Interviewer: The target is an HTH araC/xylS-type domain-containing protein from Alphaproteobacteria.

Target sequence: MSIRTDEAYWLIGPGQAVWLPPHLRHMARSHGAIRGWSLFIDEARSTALPVQPFLVRGTPLLIAQAERLSHCSSAKSWSDVVARLAESFWDEFLPLPRASVSLPFPKDERLRRVADALSENPADVREQQEWAIVASMSVRSFVRYFGVETGMPFTAWRQRLRILNAQERLARGERVTSVARNVGYESPGAFAALFRKITGHSPAAYIKLCSERNILRICEQSICQEKNYELS

Starting minibinder: MSDDDDIDIYTKKAKRLDDGDILFRLIAEDGTVLNEAYLNAKSNNIALLKIENTSPKDHRIDYDTDDVKIMWVILLVEQLN

Modelled complex:
Amino acid sequence: MSIRTDEAYWLIGPGQAVWLPPHLRHMARSHGAIRGWSLFIDEARSTALPVQPFLVRGTPLLIAQAERLSHCSSAKSWSDVVARLAESFWDEFLPLPRASVSLPFPKDERLRRVADALSENPADVREQQEWAIVASMSVRSFVRYFGVETGMPFTAWRQRLRILNAQERLARGERVTSVARNVGYESPGAFAALFRKITGHSPAAYIKLCSERNILRICEQSICQEKNYELS
Amino acid sequence: MSDDDDIDIYTKKAKRLDDGDILFRLIAEDGTVLNEAYLNAKSNNIALLKIENTSPKDHRIDYDTDDVKIMWVILLVEQLN
């Protein structure tokens, strides 16, 4: 799933969450079936949170708490039991490690046409000169203004967009060779090298990390039985 | 030939009620209310609006809460297999 605002772009995979400050207009887009929640909090809880968006990775406990609270939120009444469940959710959420904004977006409408087109098709092979035409700019102006508005060169920005898309696809179980092609790389080796450079993991290691979190949920259910059994 | 134009559109709306509580709704493109949630203004609580789409189609979720000054949005996503 992608979340897009006027200023930035986030990719959210399974078990992840994004915090969006108030009055931040946004749109979410997903390819295929999803399940999730929009969490709404009052102003008093929000004062401890930063004014900038951030990503967290949910835990199995956080996800189970969200499921239970969602059934309670459909009624206009609020019991003390539900209030305690909400506090427990908040206590699980607040200490989660936070990730910064994934990819800054340009504000200029002409540059935004380029960023939007690449967001819809990360595999687009147009070079800077062709993208300058899309932006109705000279190549020199395009390179300069894109760099100023996003804080990075266009080629670096495109590479990061492609790798963020690749991370989402890998987390959904798409095969490495298919992912490489669908985000614009003919060579799986070149893709793997860039993926490692940007994320710190090979594509295979990244898939294993995603699978280990699903295994960890299963293992967490079994760990209590093993601990009780192995008291030596 | 692509089916990329076949996208389901949903809207998250929020409205402050007369008693100060906030009603959140997930609304389909045809106006159908798919889900509701309430935030109690007095209890400093959390409201969760469930978003579930089992369709293999692409979908977009828009946000329309300009009338609500105290709302914070956290999106927790689980991908269905």
């Amino acid at each position: 799933m992608s979340i897009r605002t006027d200023e930035a772009y986030w990719l959210i995979g399974p078990g992840q969450a994004v915090w969006l400050p108030p009055h931040l207009r946004h749109m979410a887009r997903s390819h295929g079936a999803i399940r999730g929640w929009s969490l709404f909090i009052d102003e008093a809880r929000s004062t401890a949170l930063p004014v900038q968006p951030f990503l967290v990775r949910g835990t199995p406990l956080l996800i189970a708490q969200a499921e239970r609270l969602s059934h309670c939120s459909s009624a206009k009444s609020w019991s003390d039991v539900v209030a305690r469940l909400a506090e427990s959710f908040w206590d699980e959420f607040l200490p989660l490690p936070r990730a910064s904004v994934s990819l800054p977006f340009p504000k200029d409408e002409r540059l935004r046409r380029v960023a939007d087109a690449l967001s819809e098709n990360p595999a687009d092979v147009r070079e800077q000169q062709e993208w300058a035409i899309v932006a109705s700019m000279s190549v020199r102006s395009f390179v300069r203004y894109f760099g100023v508005e996003t804080g990075m060169p266009f080629t670096a920005w495109r590479q990061r967009l492609r790798i963020l898309n690749a991370q989402e696809r890998l987390a959904r179980g798409e095969r490495v060779t298919s992912v490489a092609r669908n985000v614009g790389y003919e060579s799986p080796g070149a893709f793997a090298a860039l993926f490692r450079k940007i994320t710190g993991h090979s594509p295979a290691a990244y898939i294993k990390l995603c699978s280990e979190r699903n295994i960890l949920r299963i293992c967490e259910q079994s760990i209590c039985q093993e601990k009780n059994y192995e008291l030596s | 030939m692509s089916d990329d134009d076949d996208i389901d559109i949903y809207t998250k709306k929020a409205k402050r009620l007369d008693d100060g509580d906030i009603l959140f709704r997930l609304i389909a493109e045809d106006g159908t209310v798919l889900n509701e949630a309430y935030l109690n203004a007095k209890s400093n609580n959390i409201a969760l609006l469930k978003i579930e789409n089992t369709s293999p189609k692409d979908h977009r979720i828009d946000y329309d809460t300009d009338d609500v000054k105290i709302m914070w949005v956290i999106l927790l996503v689980e991908q269905l297999n």

All structures and binding effects here are predicted, not measured in a laboratory.

Does A47Y/Q79L strengthen the binder's hold on the target?

Designer: No, predicted binding gets weaker. Binder Y47 reaches target W78, but L79 gives up glutamine's contacts with target A33 and R172. The salt bridge from binder D19 to target K76 also goes. Either mutation could be responsible, and the starting design remains our reference for comparison.

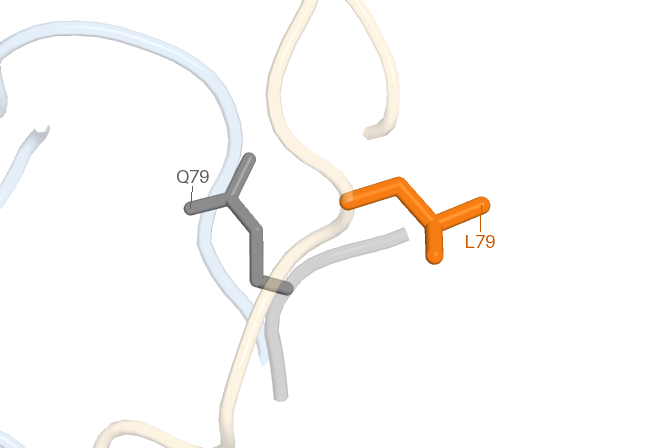
Q79L, old binder overlaid on the new pose, with the old side chain gray and the new orange; target residues, otherwise blue, are too distant to draw. Each close-up shows one of several predicted models, with close polar atoms joined by dashes; only those that persist from model to model count as bonds in the text.

Interviewer: Is binding lost with N53L/V77H?

Designer: No, the prediction is a gain. Binder L53 keeps the backbone hydrogen bond to target I34 and adds nonpolar packing against it. Valine 77 only grazes the target, whereas histidine bonds to target G15 and R35 and rests against W37 and I63. Either could help, and both carry forward as the new reference.

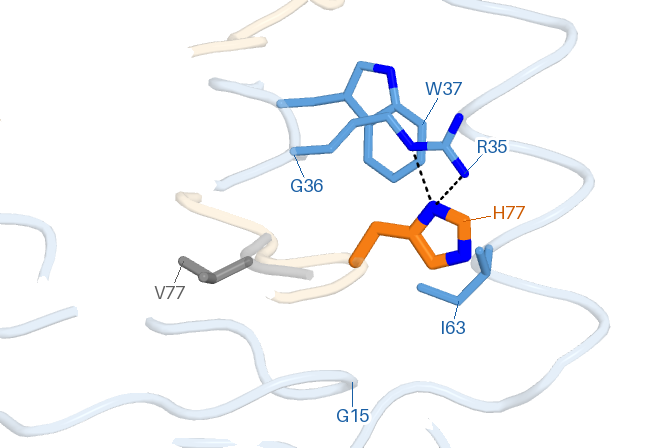
V77H, old binder overlaid on the new pose, with target G15, R35, W37 and I63.

Interviewer: Should F24V/A37T/M71K be considered a gain-of-binding variant?

Designer: No, it is modelled as neutral. Binder V24 still touches target F40, and K71 retains methionine's contacts around target W19 and I41, plausibly through its long aliphatic stem. Binder T37 gains a hydrogen bond to target S73 while binder Y38 loses one, perhaps an even trade.

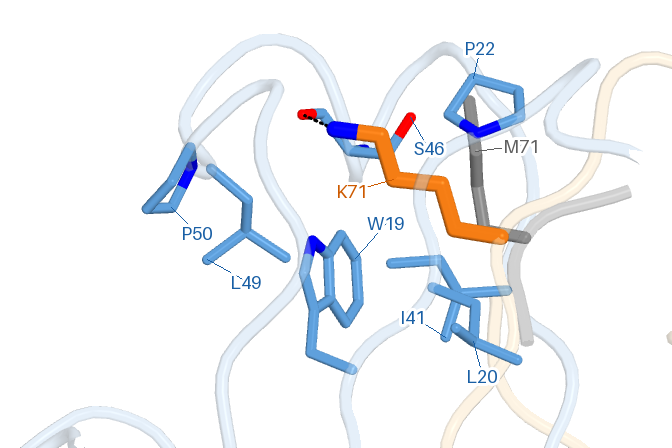
M71K with target W19, P22, I41 and S46.

Interviewer: Does L39R/L49F tighten the binder's grip?

Designer: No, it is expected to loosen. Binder F49 adds packing against target S38, but R39 barely reaches target D42, which the leucine lies against. Despite the opposite charges, no salt bridge appears. Binder Y38 also loses contact with target S74.

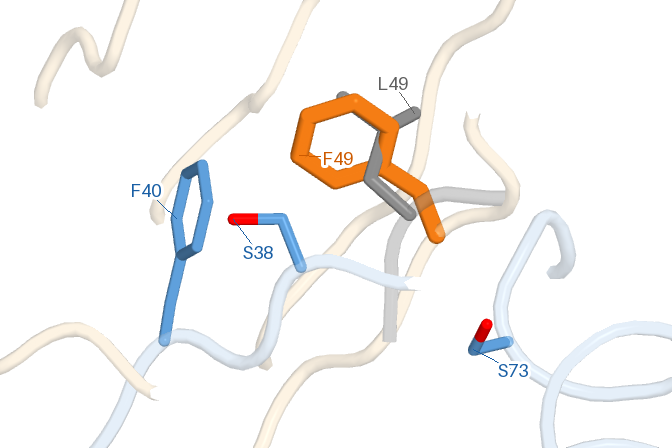
L49F with target S38, F40 and S73.

Interviewer: Is binding lost with F24M/L49Q?

Designer: No, predicted binding is preserved. Binder M24 still meets target F40, while Q49 keeps its backbone bond to target S38 but leaves F40. Binder A37 and L39 now cover that ring, and binder R16 forms a salt bridge with target D42, which may compensate.

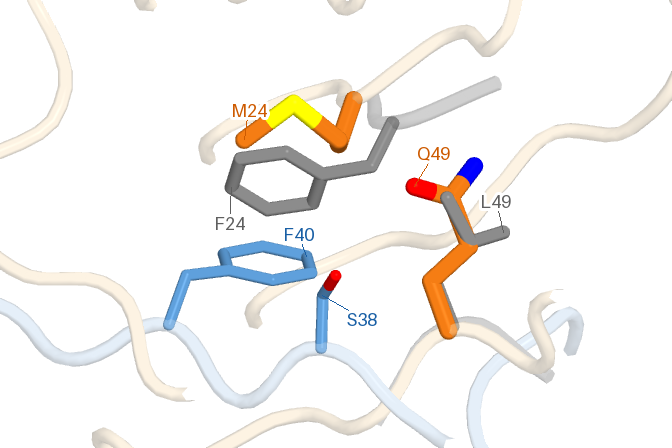
L49Q and F24M with target S38 and F40.

Interviewer: Does W72S/L76W/L80E count as a gain-of-binding variant?

Designer: No, the computed effect is neutral. Binder S72 sheds packing against target L20 and H26, and E80 abandons leucine's contacts with target A33, I34 and R35. The bulky binder W76 picks up target M1, I34 and R35, possibly offsetting those losses.

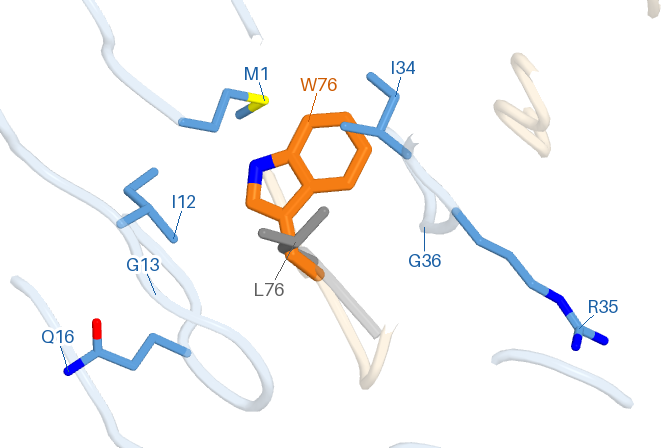
L76W with target M1, I12, I34, R35 and G36.

Interviewer: Does D3E/Y63S strengthen the hold?

Designer: No, modelled binding stays roughly where it was. Binder position 3 has no stable target contact either way. At 63, tyrosine's hydrogen bonds to the backbone of target L24 and R25 give way to serine's bonds with target H26, apparently a comparable arrangement.

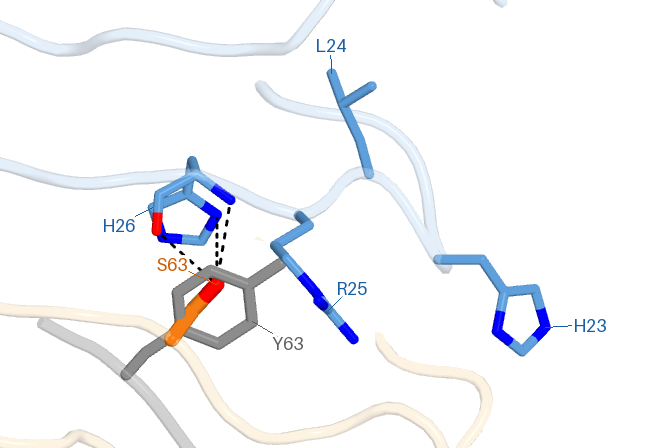
Y63S with target H23, L24, R25 and H26.

Interviewer: Is binding lost with N44M/I74R?

Designer: Yes, predicted binding declines, although binder M44 gains contacts with target R45 and W78. Binder position 74 switches its backbone pairing from target V18 to L39, placing arginine among target W19, L39 and F93. Burying a charge in such hydrophobic surroundings is a likely cost.

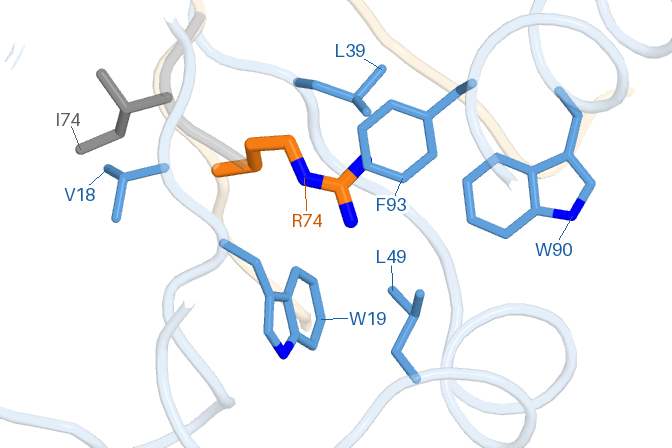
I74R, old binder overlaid on the new pose, with target V18, W19, L39 and F93.

Interviewer: Should N45I/M71T/V73F be considered a gain?

Designer: No, it is predicted to be neutral. Binder F73 occupies valine's hydrophobic site and extends to target A17, V18 and V56. Meanwhile, binder T71 stops packing against target P21 and I41, and binder I45 against target D42. The added bulk may simply balance those losses.

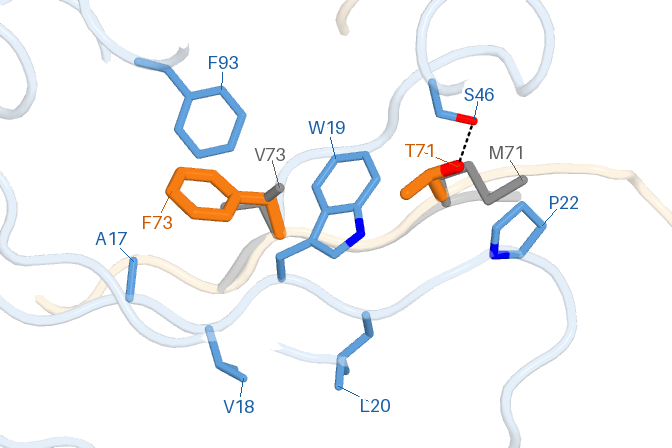
V73F and M71T with target A17, W19, P22, S46 and F93.

Interviewer: Does L49T/H59Q make the binder hold on more firmly?

Designer: No, computed binding weakens. Binder T49 retains contact with target S38 and F40, and binder Q59 adds a hydrogen bond to the backbone of target G32. Binder I7 and I46 lose packing against target R29 and R45, respectively, but the contacts offer no clear explanation.

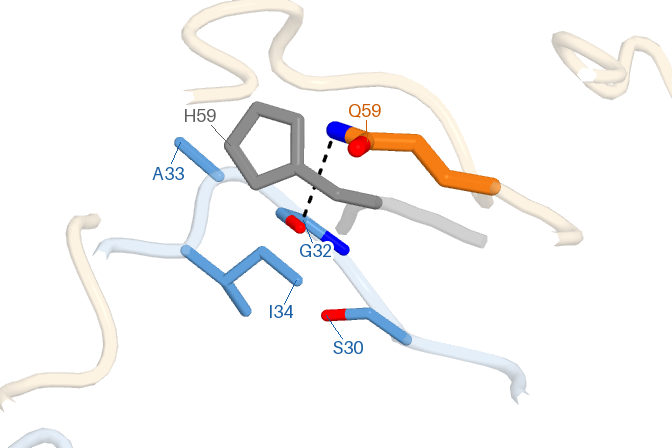
H59Q with target S30, G32, A33 and I34.

Interviewer: Is binding lost with N45G/W72G/H77V?

Designer: No, there is a large predicted gain, and this becomes the reference. Binder G45 keeps its backbone bond to target D42. Binder G72 pairs with target I41 instead of L20, and the restored V77 lies against target I12 and G13, away from histidine's site by W37 and I63.

In effect, the binder's last strand slides by one residue, so its I74 sits among target W19, L39, I41 and F93, and its L76 against target W37, L62 and I63. Glycine's flexibility may allow this well-matched hydrophobic alignment, though no single mutation can take the credit.

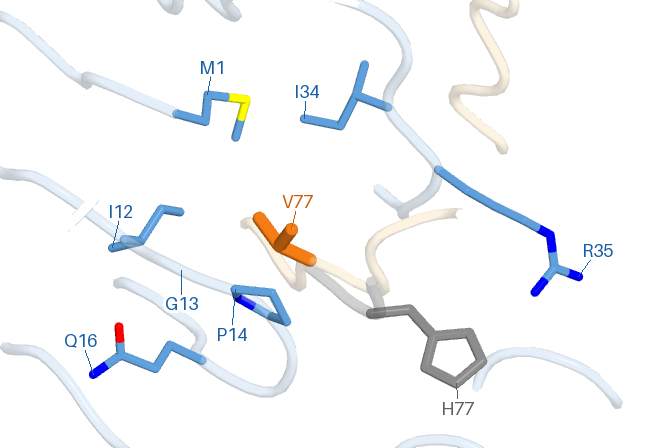
H77V, old binder overlaid on the new pose, with target I12, G13, Q16 and R35.

Interviewer: Is N44G/M71G/I74F a gain-of-binding variant?

Designer: No, it is expected to lose binding. Binder G44 lacks asparagine's hydrogen bonds to target A83 and E87, and G71 lacks methionine's packing around target F40. Binder F74 leaves isoleucine's pocket for target M1 and I12 as the strand slips back to its previous pairing. Any of these could hurt.

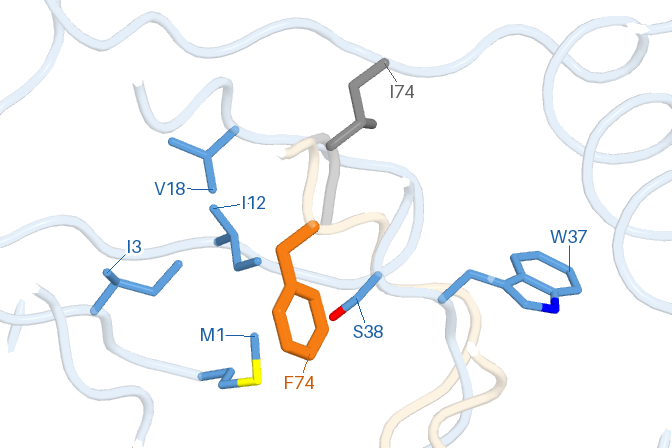
I74F, old binder overlaid on the new pose, with target M1, I12 and V18.

Interviewer: Does L48R/D62I strengthen the interaction?

Designer: No, the modelled interaction is weaker. Binder L48 nestles among target W37, L39, A66, L69 and S70. Arginine finds hydrogen bonds to the target backbone but keeps only the L69 packing. Binder position 62 is marginal either way, so lost hydrophobic contact at 48 seems the likelier cause.

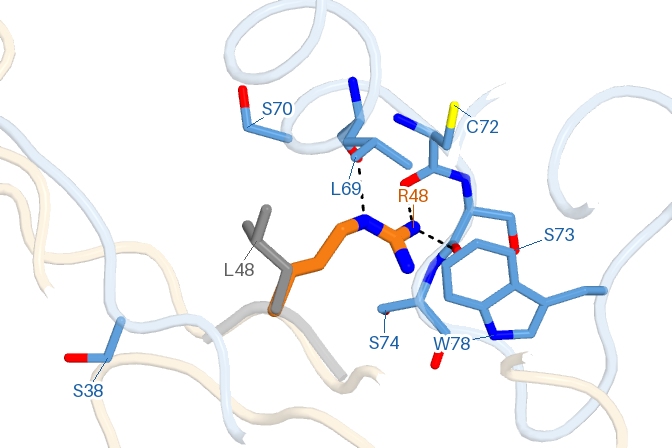
L48R with target L69, S70, C72 and S73.

Interviewer: Is binding lost with K12Y/K50Q/G72M?

Designer: Yes, it declines in the prediction. Binder Y12 loses a hydrogen bond to target H26, while Q50 removes a positive charge near target R35. Binder M72 pairs with target L39 rather than I41 and touches F93, taking the site held by binder I74. That displacement may outweigh any relief of repulsion.

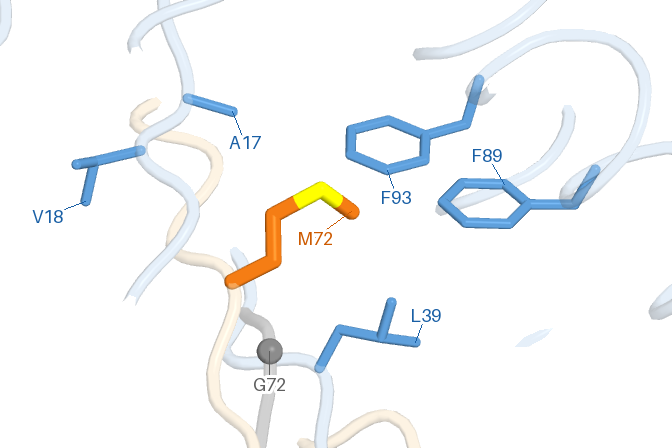
G72M, old binder overlaid on the new pose, with target L39, F89 and F93.

Interviewer: Should N40M/K50F be considered a gain-of-binding variant?

Designer: No, it loses predicted binding. Binder M40 trades a hydrogen bond to the backbone of target K76 for packing against K76 and W78. Binder F50 keeps lysine's contact with target W37 and leans on R35. The missing hydrogen bond may matter, as may binder I46 parting from target L39.

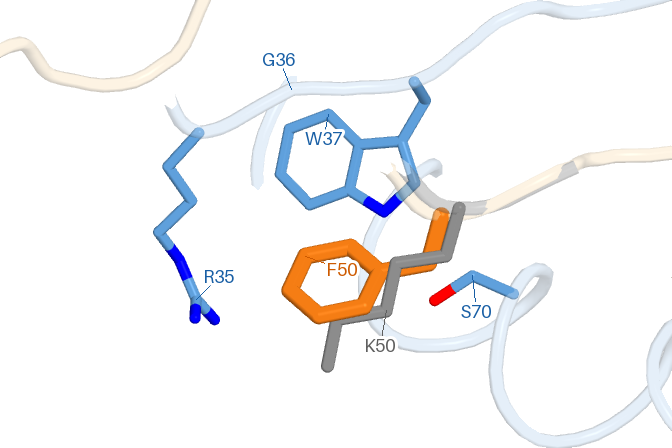
K50F with target R35, G36, W37 and S70.

Interviewer: Does N44A/V73E improve the grip?

Designer: No, computed binding hardly moves. Binder A44 exchanges hydrogen bonds to target A83 and E87 for contact with W78. Binder E73 preserves the backbone pairing with target L20 and bonds to target H26 and S38, polar neighbours that probably make its charge tolerable.

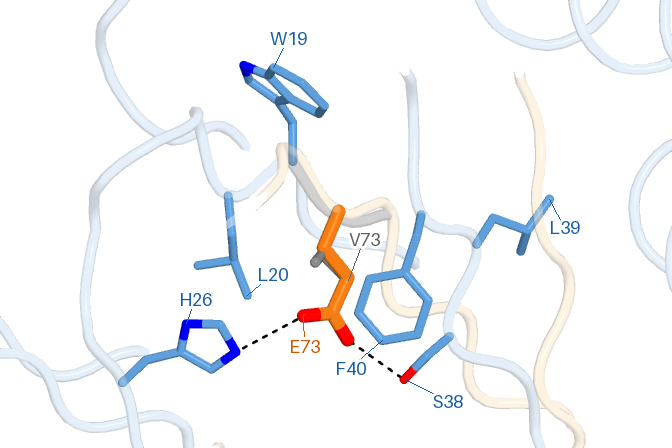
V73E with target L20, H26, S38 and F40.

Interviewer: Is binding lost with E52D/I70V/G72A?

Designer: Yes, a decline is predicted. The shorter binder D52 loses the salt bridge to target R35, and V70 lets go of target H23 and R25. Binder A72 pairs with target L20 instead of I41, suggesting that even a methyl group might shift the strand, though the other mutations cloud that reading.

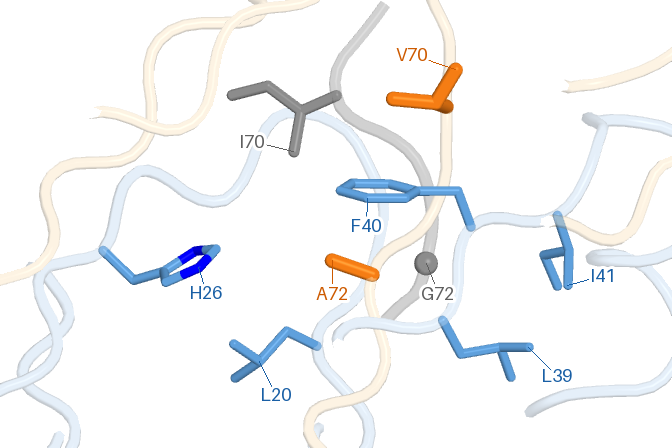
G72A and I70V, old binder overlaid on the new pose, with target L20, F40 and I41.

Interviewer: Does L48T/D58P/V73A qualify as a gain?

Designer: No, modelled binding is about the same. Binder T48 keeps leucine's contacts except target A66, and A73 still pairs with target L20 despite less packing. Binder P58 loses aspartate's bonds to target R29 and H31. New contacts from binder I74 to target F89 and W90 may make up the difference.

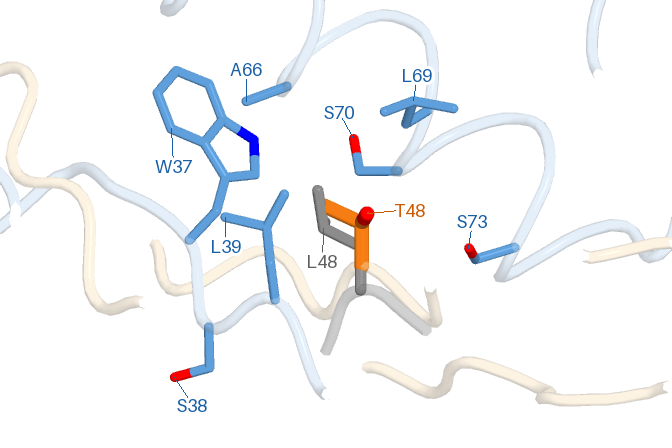
L48T with target W37, L39, A66, L69 and S70.

Interviewer: Which design comes out best overall?

Designer: The N45G/W72G/H77V variant, predicted to bind far better than the start. With position 77 back to valine, its net mutations are N45G/N53L/W72G.

Its sequence is: MSDDDDIDIYTKKAKRLDDGDILFRLIAEDGTVLNEAYLNAKSNGIALLKIELTSPKDHRIDYDTDDVKIMGVILLVEQLN

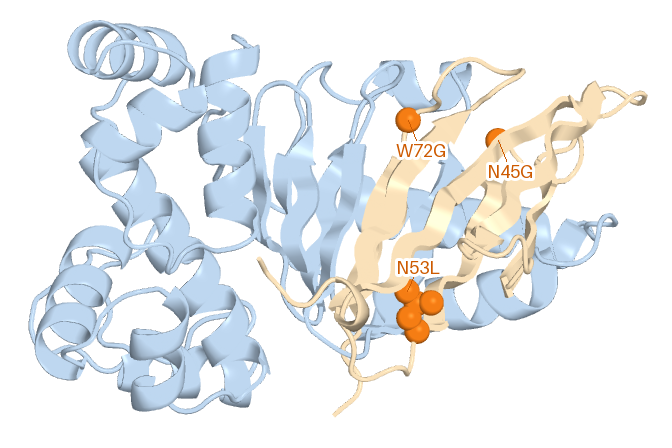
The final complex, target pale blue and binder pale orange, with side chains that differ from the start as orange spheres.

Interviewer: What does this target want from a binder?

Designer: The predictions favor backbone pairing with the target's strands, along binder positions 45 to 53, 59 to 63 and 72 to 78. Aliphatic side chains at binder 46, 48, 74 and 76 cover the hydrophobic surface around target W19, W37, L39, I63 and W90, while binder L53 meets target I34. Binder glutamates 52 and 78 complement target R35, and aspartates 19 and 21 complement target K76.

They also favor glycine at binder 45 and 72 together with valine at 77. Position 73 accepts small or acidic residues, and 48 tolerates threonine. Since mutations always come in groups, the cautions are inferences: avoid arginine at binder 48 or 74, a shorter acid at 52, and changes around 70 to 74 that push the last strand out of alignment.